# Tuning a helical minibinder against a viral protein

The target is the uncharacterized 17.0 kDa protein of Orgyia pseudotsugata multicapsid polyhedrosis virus.

Target sequence: MLLTVYLKDKQYYLFKLFREIWPSCTTECRICLETLGTEGGVVGVPDNGLLNLDKMFHAECIERWKRGRNRDPFNRAIKYYFAFPPPTLHECKALLEHTRGFIGDDEMDRVYSLVHQRVTTEDALDVELNFARFFKDDARAVGGGQ

Starting binder, 66 residues: QSLKEEFRKILRKFLRNLKKNKGDFEKNSRIFFKNLKKLAKKYGKSKKFLKKQIIRIIQAVFYFLQ

Predicted starting complex, target first:
Amino acid sequence: MLLTVYLKDKQYYLFKLFREIWPSCTTECRICLETLGTEGGVVGVPDNGLLNLDKMFHAECIERWKRGRNRDPFNRAIKYYFAFPPPTLHECKALLEHTRGFIGDDEMDRVYSLVHQRVTTEDALDVELNFARFFKDDARAVGGGQ
Amino acid sequence: QSLKEEFRKILRKFLRNLKKNKGDFEKNSRIFFKNLKKLAKKYGKSKKFLKKQIIRIIQAVFYFLQ
């Protein structure tokens, strides 16, 4: 069963969430390896729609990289580039229209796709149970050290 | 009382509050991040670990807003 939550402006809600989250992150540009500032950077959305928030770039770095190249530094075919966090609601809406999920380097794209497909037909409790698989590595990290 | 269980409690409360209290987003987000930072400090977790959890939170909220 798909659990539907009606918010008056789902995209506005995510826009605010992205802005609240960003000051809590430390992220490097994956080209120059220098820290991204509080204004964030650029992310790419590949054909599968899975936006990897660990693969971010300075705007000038990715523009320089794209000269004469069809692929990004990770050999991905990127369909769209967006500022992240999006600076306006309009840009946030465009990003969300082309994004099917958010991942990091530690997650496999296929695993997120399978979880997403399964939970779209299940209730909110099943969503939390499916997140238990993603927290297995964190439980091992608590027991095994980071 | 594991890190995993405490994190699930914080996340579940945040997601349920999103359903109930759409007009208090900034308050709910500040409470959530305050609690998440306290949990990371309690278990000696890095900023990389915190970012990893933030990405998972973004995906969870994105899913609930479908």

The binder's third helix lies along a hydrophobic surface that includes target Leu14, Phe18, Ile21, Leu53 and Phe102, with acidic Asp54 and Asp106 at its edge. Its second helix meets the target helix carrying Lys16 and Glu20, and its first reaches target Glu128 and Phe135.

All structures and binding effects here are computed, not measured. Each candidate is made from the template, the best design so far.

## 1. Arg56→Lys

Binder Arg56, in helix 3, pairs with target Glu107 and hydrogen-bonds to the Phe134 backbone. Is binding predicted to be better with lysine?

No, about the same, so the template stays. Lysine keeps both interactions and adds contact with target Phe131 and Phe135. Either long, positive side chain seems to serve.

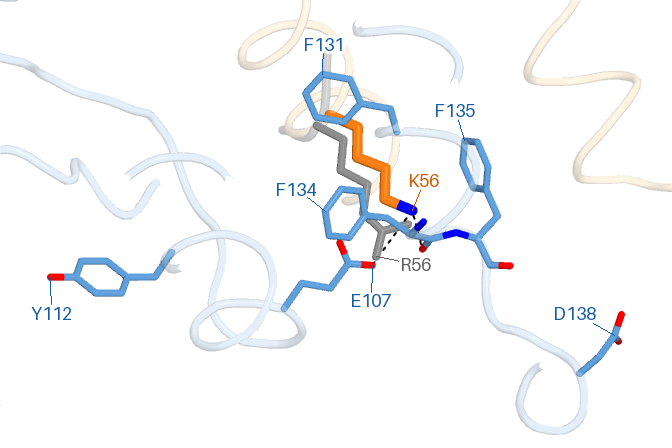
Arg56→Lys near target Glu107 and Phe134, with the old side chain gray, the new one orange and target residues blue. The close-ups each come from a single predicted structure, whose polar contacts are dashed; the description keeps to bonds found in a majority of the models.

## 2. Lys22→Pro

Binder Lys22 sits in a loop with no lasting target contact. What is the verdict on proline?

Neutral: predicted binding is unchanged, and the mutation is set aside. Proline meets target Tyr13, apparently to little effect.

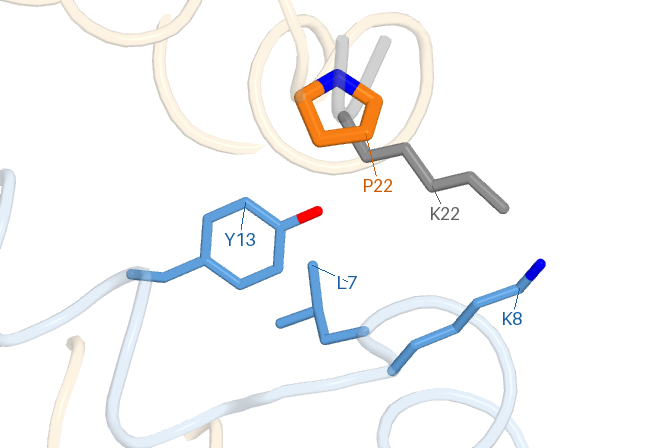
Lys22→Pro with target Leu7, Lys8 and Tyr13.

## 3. Lys4→Glu and Tyr63→Leu

Binder Lys4, in helix 1, grazes target Phe135 and Lys136, while Tyr63, in helix 3, rests against target His116 and Val119. Does this candidate deserve priority?

Not particularly; modelled binding holds level and the template stays. Glu4 contacts target Phe135, and Leu63 meets target Val115 and Val119, perhaps trading one hydrophobic contact for a comparable one.

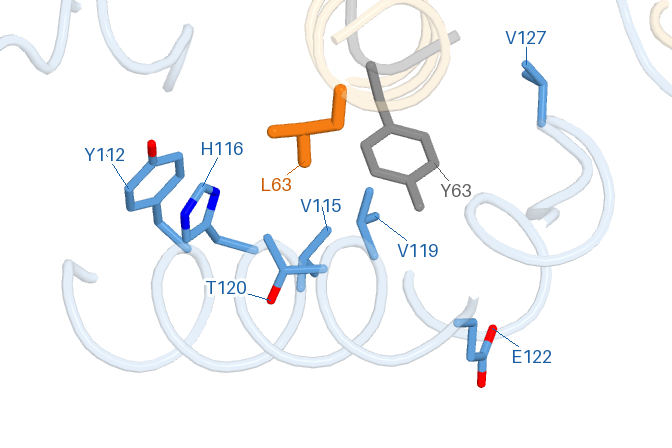
Tyr63→Leu with target Val115, His116 and Val119.

## 4. Arg12→Tyr and Lys19→Ser

In binder helix 1, Arg12 forms a salt bridge with target Glu128, and Lys19 brushes target Ala124. Are these mutations expected to help or harm binding?

Neither, really, and they are not kept. Tyr12 lies against target Phe131 and Ser19 against target Leu3. Either the new packing offsets the lost bridge, or that bridge contributes little.

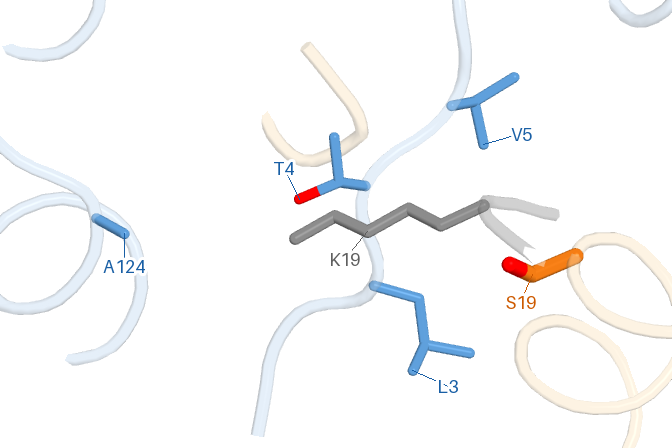
Lys19→Ser with target Leu3 and Ala124.

## 5. Lys4→Glu, Glu26→Asp and Lys45→Leu

Binder Lys4 skims target Phe135 and Lys136, and loop residue Lys45 has no regular partner. Glu26, in helix 2, pairs with target Lys16 but lies near the like-charged Glu20. Is the binder predicted to bind better with these mutations?

No, far worse, and they are dropped. The binder cannot be placed reliably, so contacts offer no explanation. The shorter aspartate might reach target Lys16 poorly, but no single mutation can be blamed.

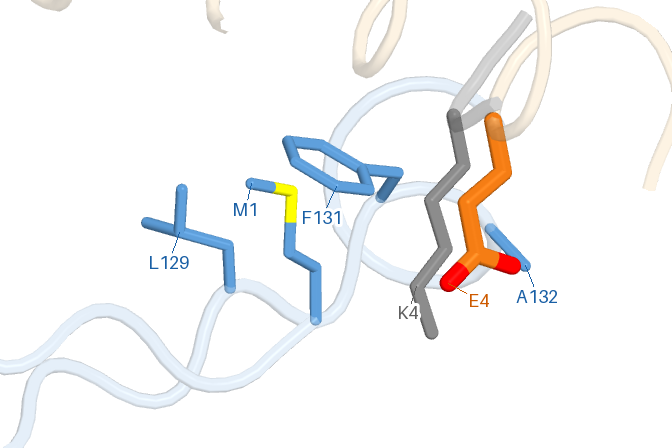
Lys4→Glu with target Leu129, Phe131 and Ala132, the template overlaid on the candidate's pose.

## 6. Arg8→Gln

Binder Arg8, in helix 1, only just reaches target Ala132. What is the verdict on glutamine?

Neutral, with computed binding unchanged, so arginine stays. Glutamine merely grazes target Phe135, suggesting that this position is peripheral in this template.

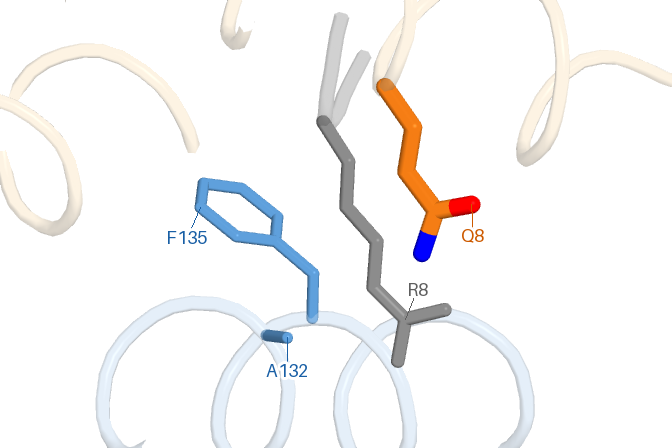
Arg8→Gln with target Ala132 and Phe135.

## 7. Ser29→Leu and Phe33→Ala

In binder helix 2, Ser29 lightly touches target Glu20, and Phe33 leans on target Ile21. Should this candidate be prioritized?

Yes; predicted binding rises greatly, and it becomes the template. Leu29 spans target Lys16, Leu17 and Glu20, while Ala33 sits against Glu20. The binder shifts: its Ile57 reaches target Ile21, and its Glu26 hydrogen-bonds to target Tyr12 and escapes the like charge of Glu20.

Leucine plausibly supplies nonpolar surface that serine lacks, while alanine may let the helices settle together. Their contributions cannot be separated.

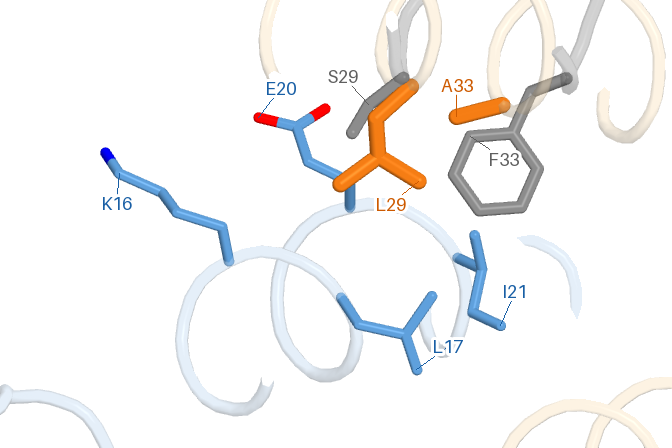
Ser29→Leu and Phe33→Ala with target Lys16, Leu17, Glu20 and Ile21.

## 8. Lys20→Phe, Lys37→Leu and Ile58→Tyr

Binder Lys20, in helix 1, has no stable contact, and Lys37, in helix 2, touches target Ser24. Ile58, in helix 3, nestles among target Phe18, Trp22, Leu53 and Phe102. Put plainly, do these mutations help or harm?

They harm predicted binding severely, leave no trustworthy pose, and are discarded. A bulky, hydroxyl-bearing tyrosine may not fit isoleucine's hydrophobic pocket, though the other mutations could contribute.

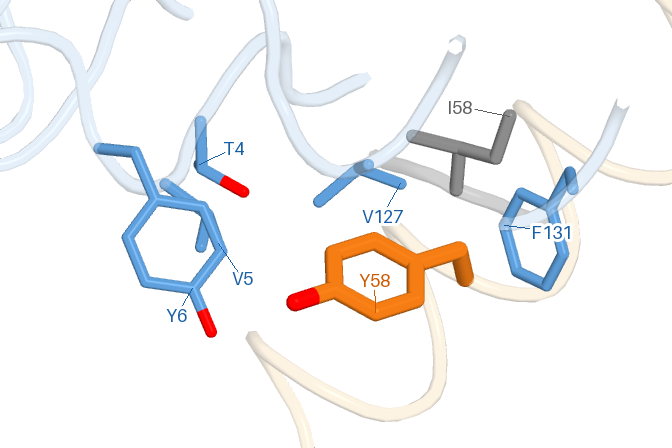
Ile58→Tyr with target Tyr6, Val127 and Phe131, the template overlaid on the candidate's pose.

## 9. Phe64→Leu

Binder Phe64, near the end of helix 3, contacts target Leu3 and Val127. Does leucine give better modelled binding?

No, about the same, so phenylalanine stays. Leucine meets target Leu125, Val127 and Asn130, which suggests that an aromatic ring is optional here.

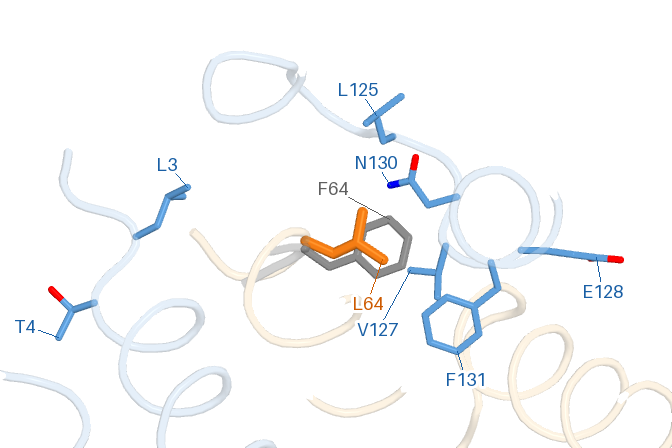
Phe64→Leu with target Leu3, Leu125, Val127 and Asn130.

## 10. Arg12→Asp and Ile54→Met

Binder Arg12 now lacks a consistent partner, while Ile54, in helix 3, lies against target Ile21, Trp22, Ser24 and Cys25. What is the verdict on this pair?

Neutral; expected binding is unchanged, as is the template. Asp12 also finds no partner, and Met54 retains target Ile21, Trp22 and Cys25. That patch seems to accept another nonpolar shape.

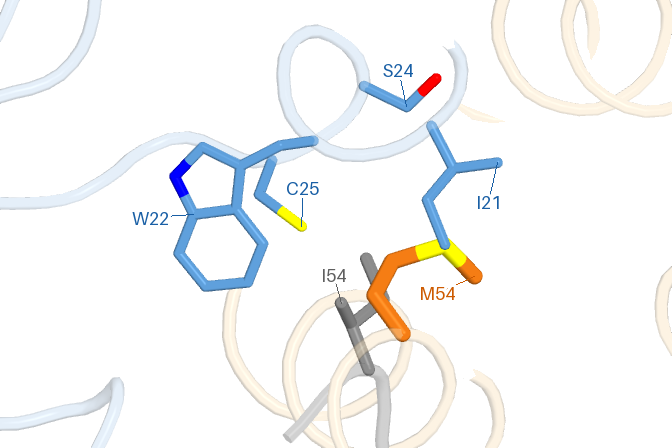
Ile54→Met with target Ile21, Trp22, Ser24 and Cys25.

## 11. Tyr63→Arg

In this template, binder Tyr63 only brushes target Tyr112. Is arginine worth prioritizing?

Yes; predicted binding rises, and Arg63 joins the template. It lies against target Tyr112 and His116 and forms a salt bridge with Glu128. A long, positive side chain may suit this spot better than tyrosine, although the pose also shifts, so the bridge need not be the cause.

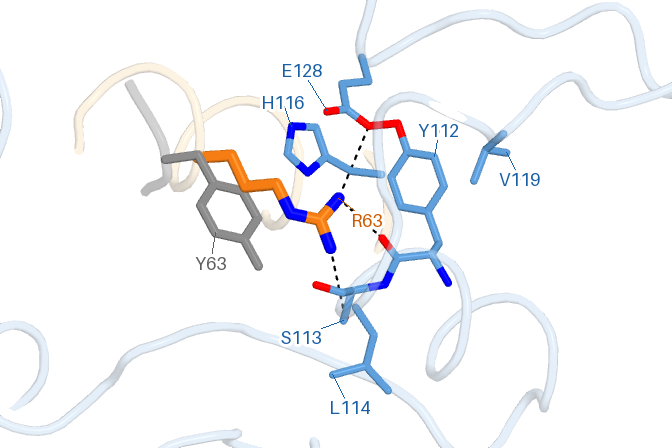
Tyr63→Arg with target Tyr112, His116 and Glu128.

## 12. Leu18→Ile and Ile54→Lys

Binder Leu18, in helix 1, grazes target Phe134, and Ile54 covers target Ile21, Trp22, Ser24 and Cys25. Do these mutations help or harm?

They harm computed binding and are dropped. Ile18 skims target Leu7 and Tyr13. Lys54 stays on its patch and hydrogen-bonds to the backbone of target Ile21, but binder Phe32 and Leu36 lose contact with that residue. Placing a charge on a hydrophobic surface is a likely cost, though it is not tested alone.

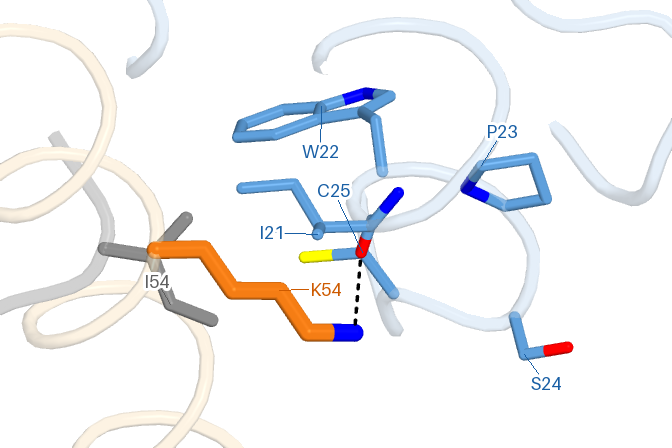
Ile54→Lys with target Ile21, Trp22 and Cys25.

## 13. Lys47→Asp, Phe62→Tyr and Arg63→Lys

In binder helix 3, Lys47 has no settled contact, and Phe62 sits among target Leu14, Leu96 and Thr99 through Phe102. Arg63 engages target Tyr112, His116 and Glu128. Is binding predicted to improve with these mutations?

No, it is about the same, and the template stays. Asp47 hydrogen-bonds to target Thr26 and Tyr62 to the backbone of target Thr99, while Lys63 disengages. Gains and losses may cancel, or each may be small.

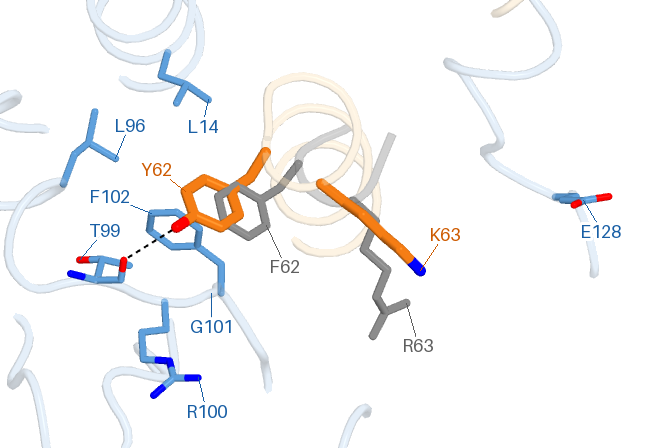
Phe62→Tyr and Arg63→Lys with target Leu96, Thr99, Phe102 and Glu128.

## 14. Lys51→Phe and Arg56→Lys

In binder helix 3, Lys51 runs along target Trp22, Cys25 and Thr27 and forms a salt bridge with Asp54. Arg56 now pairs with target Asp109. What is the verdict here?

Unfavourable, with far weaker predicted binding, so neither is kept. Phe51 has the same neighbours but cannot form the bridge, whereas Lys56 keeps its own. Since Arg56→Lys alone is neutral on the starting design, the lost charge beside target Asp54 is the likelier cause.

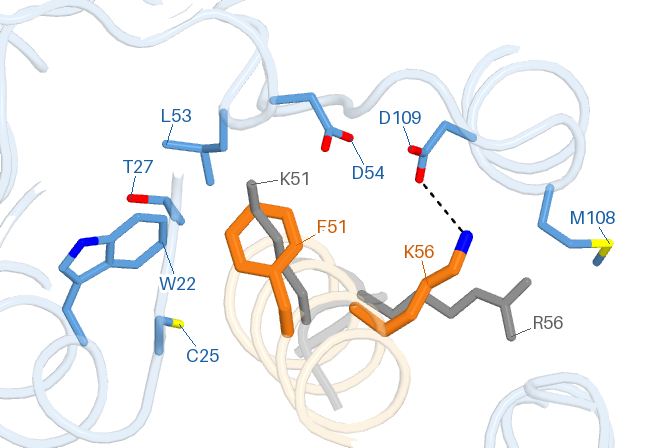
Lys51→Phe and Arg56→Lys with target Trp22, Asp54 and Asp109.

## 15. Arg63→Lys

Binder Arg63 touches target Tyr112 and His116 and pairs with Glu128. Should lysine alone get priority?

There is no particular reason; modelled binding is unchanged, and arginine stays. Lysine holds no lasting contact, so arginine's contacts do not readily explain its predicted advantage over tyrosine.

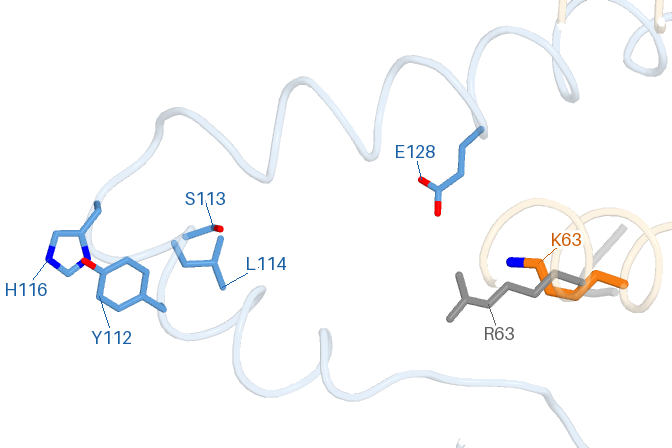
Arg63→Lys with target Tyr112, His116 and Glu128.

## 16. Lys37→Arg

Binder Lys37, in helix 2, makes glancing contact with target Pro23 and Ser24. Does arginine help or harm expected binding?

Neither, really, so lysine stays. Arginine rests against target Ser24 but forms no salt bridge, probably making this an even exchange.

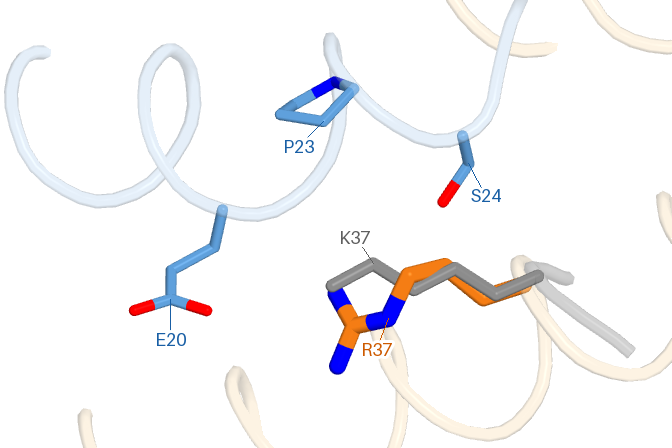
Lys37→Arg with target Glu20, Pro23 and Ser24.

## 17. Lys22→Pro, Ile54→Val and Phe62→Tyr

Binder loop residue Lys22 has no regular partner. Ile54 covers target Ile21, Trp22, Ser24 and Cys25, and Phe62 meets target Leu14, Leu96 and Thr99 through Phe102. Is this candidate predicted to bind better?

Yes, slightly, and it becomes the template. Pro22 meets target Leu3 and Tyr6, Val54 retains target Ile21, Trp22 and Cys25, and Tyr62 hydrogen-bonds to the backbone of target Thr99. Small additions to largely preserved packing may explain the gain, but none is isolated.

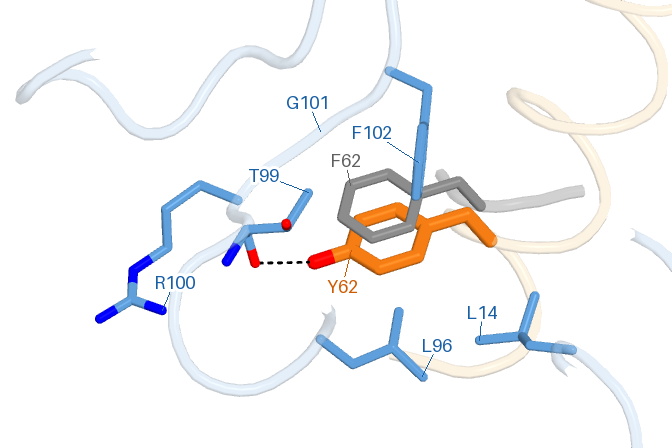
Phe62→Tyr with target Leu14, Leu96, Thr99 and Phe102.

## 18. Arg30→Lys and Lys52→Arg

Binder Arg30, in helix 2, brushes target Glu20, and Lys52, in helix 3, lies against target Asp106. What is the verdict on these mutations?

Neutral: computed binding is unchanged, and the template stays. Lys30 contacts target Glu20, and Arg52 adds salt bridges to target Asp54 and Asp109. Helix 1 meanwhile loses contacts with target Asp126 and Val127, which may offset them.

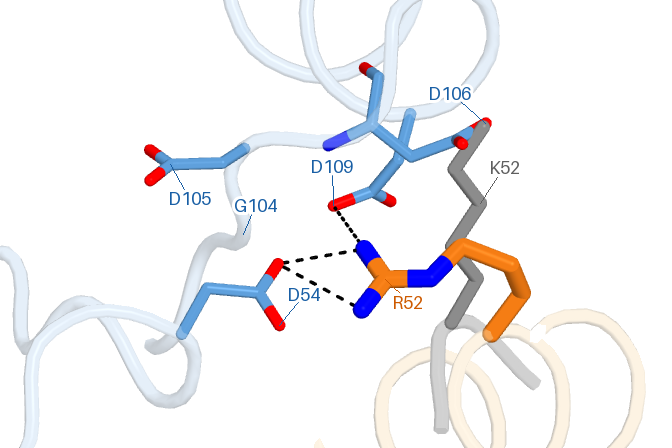
Lys52→Arg with target Asp54, Asp106 and Asp109.

## What this target wants from a binder

Candidate 17 is the best design, with far better predicted binding than the start and a confidently modelled interface. It carries Lys22→Pro, Ser29→Leu, Phe33→Ala, Ile54→Val, Phe62→Tyr and Tyr63→Arg.

Final sequence: QSLKEEFRKILRKFLRNLKKNPGDFEKNLRIFAKNLKKLAKKYGKSKKFLKKQVIRIIQAVYRFLQ

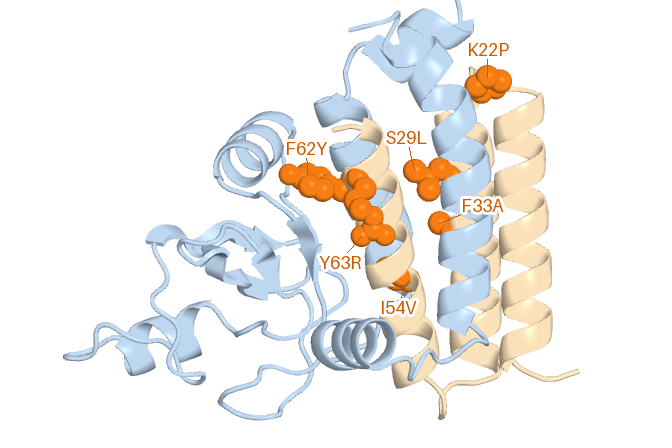
The final complex, with the target pale blue, the binder pale orange and side chains that differ from the start as orange spheres.

The predictions favor a hydrophobic face on binder helix 3. Ile58 occupies the pocket of target Phe18, Trp22, Leu53 and Phe102. Binder position 54 accepts isoleucine, valine or methionine, and position 62 takes phenylalanine or tyrosine, the latter adding a hydrogen bond to the target backbone. On helix 2, they strongly favor leucine at 29 together with alanine at 33, facing the target helix around Leu17 and Glu20.

Around that core, they favor binder Lys51 beside target Asp54, and arginine or lysine at binder position 63. Extra peripheral contacts, even salt bridges, often leave predicted binding unchanged.

They argue against a charge at binder position 54, tyrosine at 58, phenylalanine at 51, and the combination of Glu4, Asp26 and Leu45. Each of these warnings is an inference from mutations made in groups.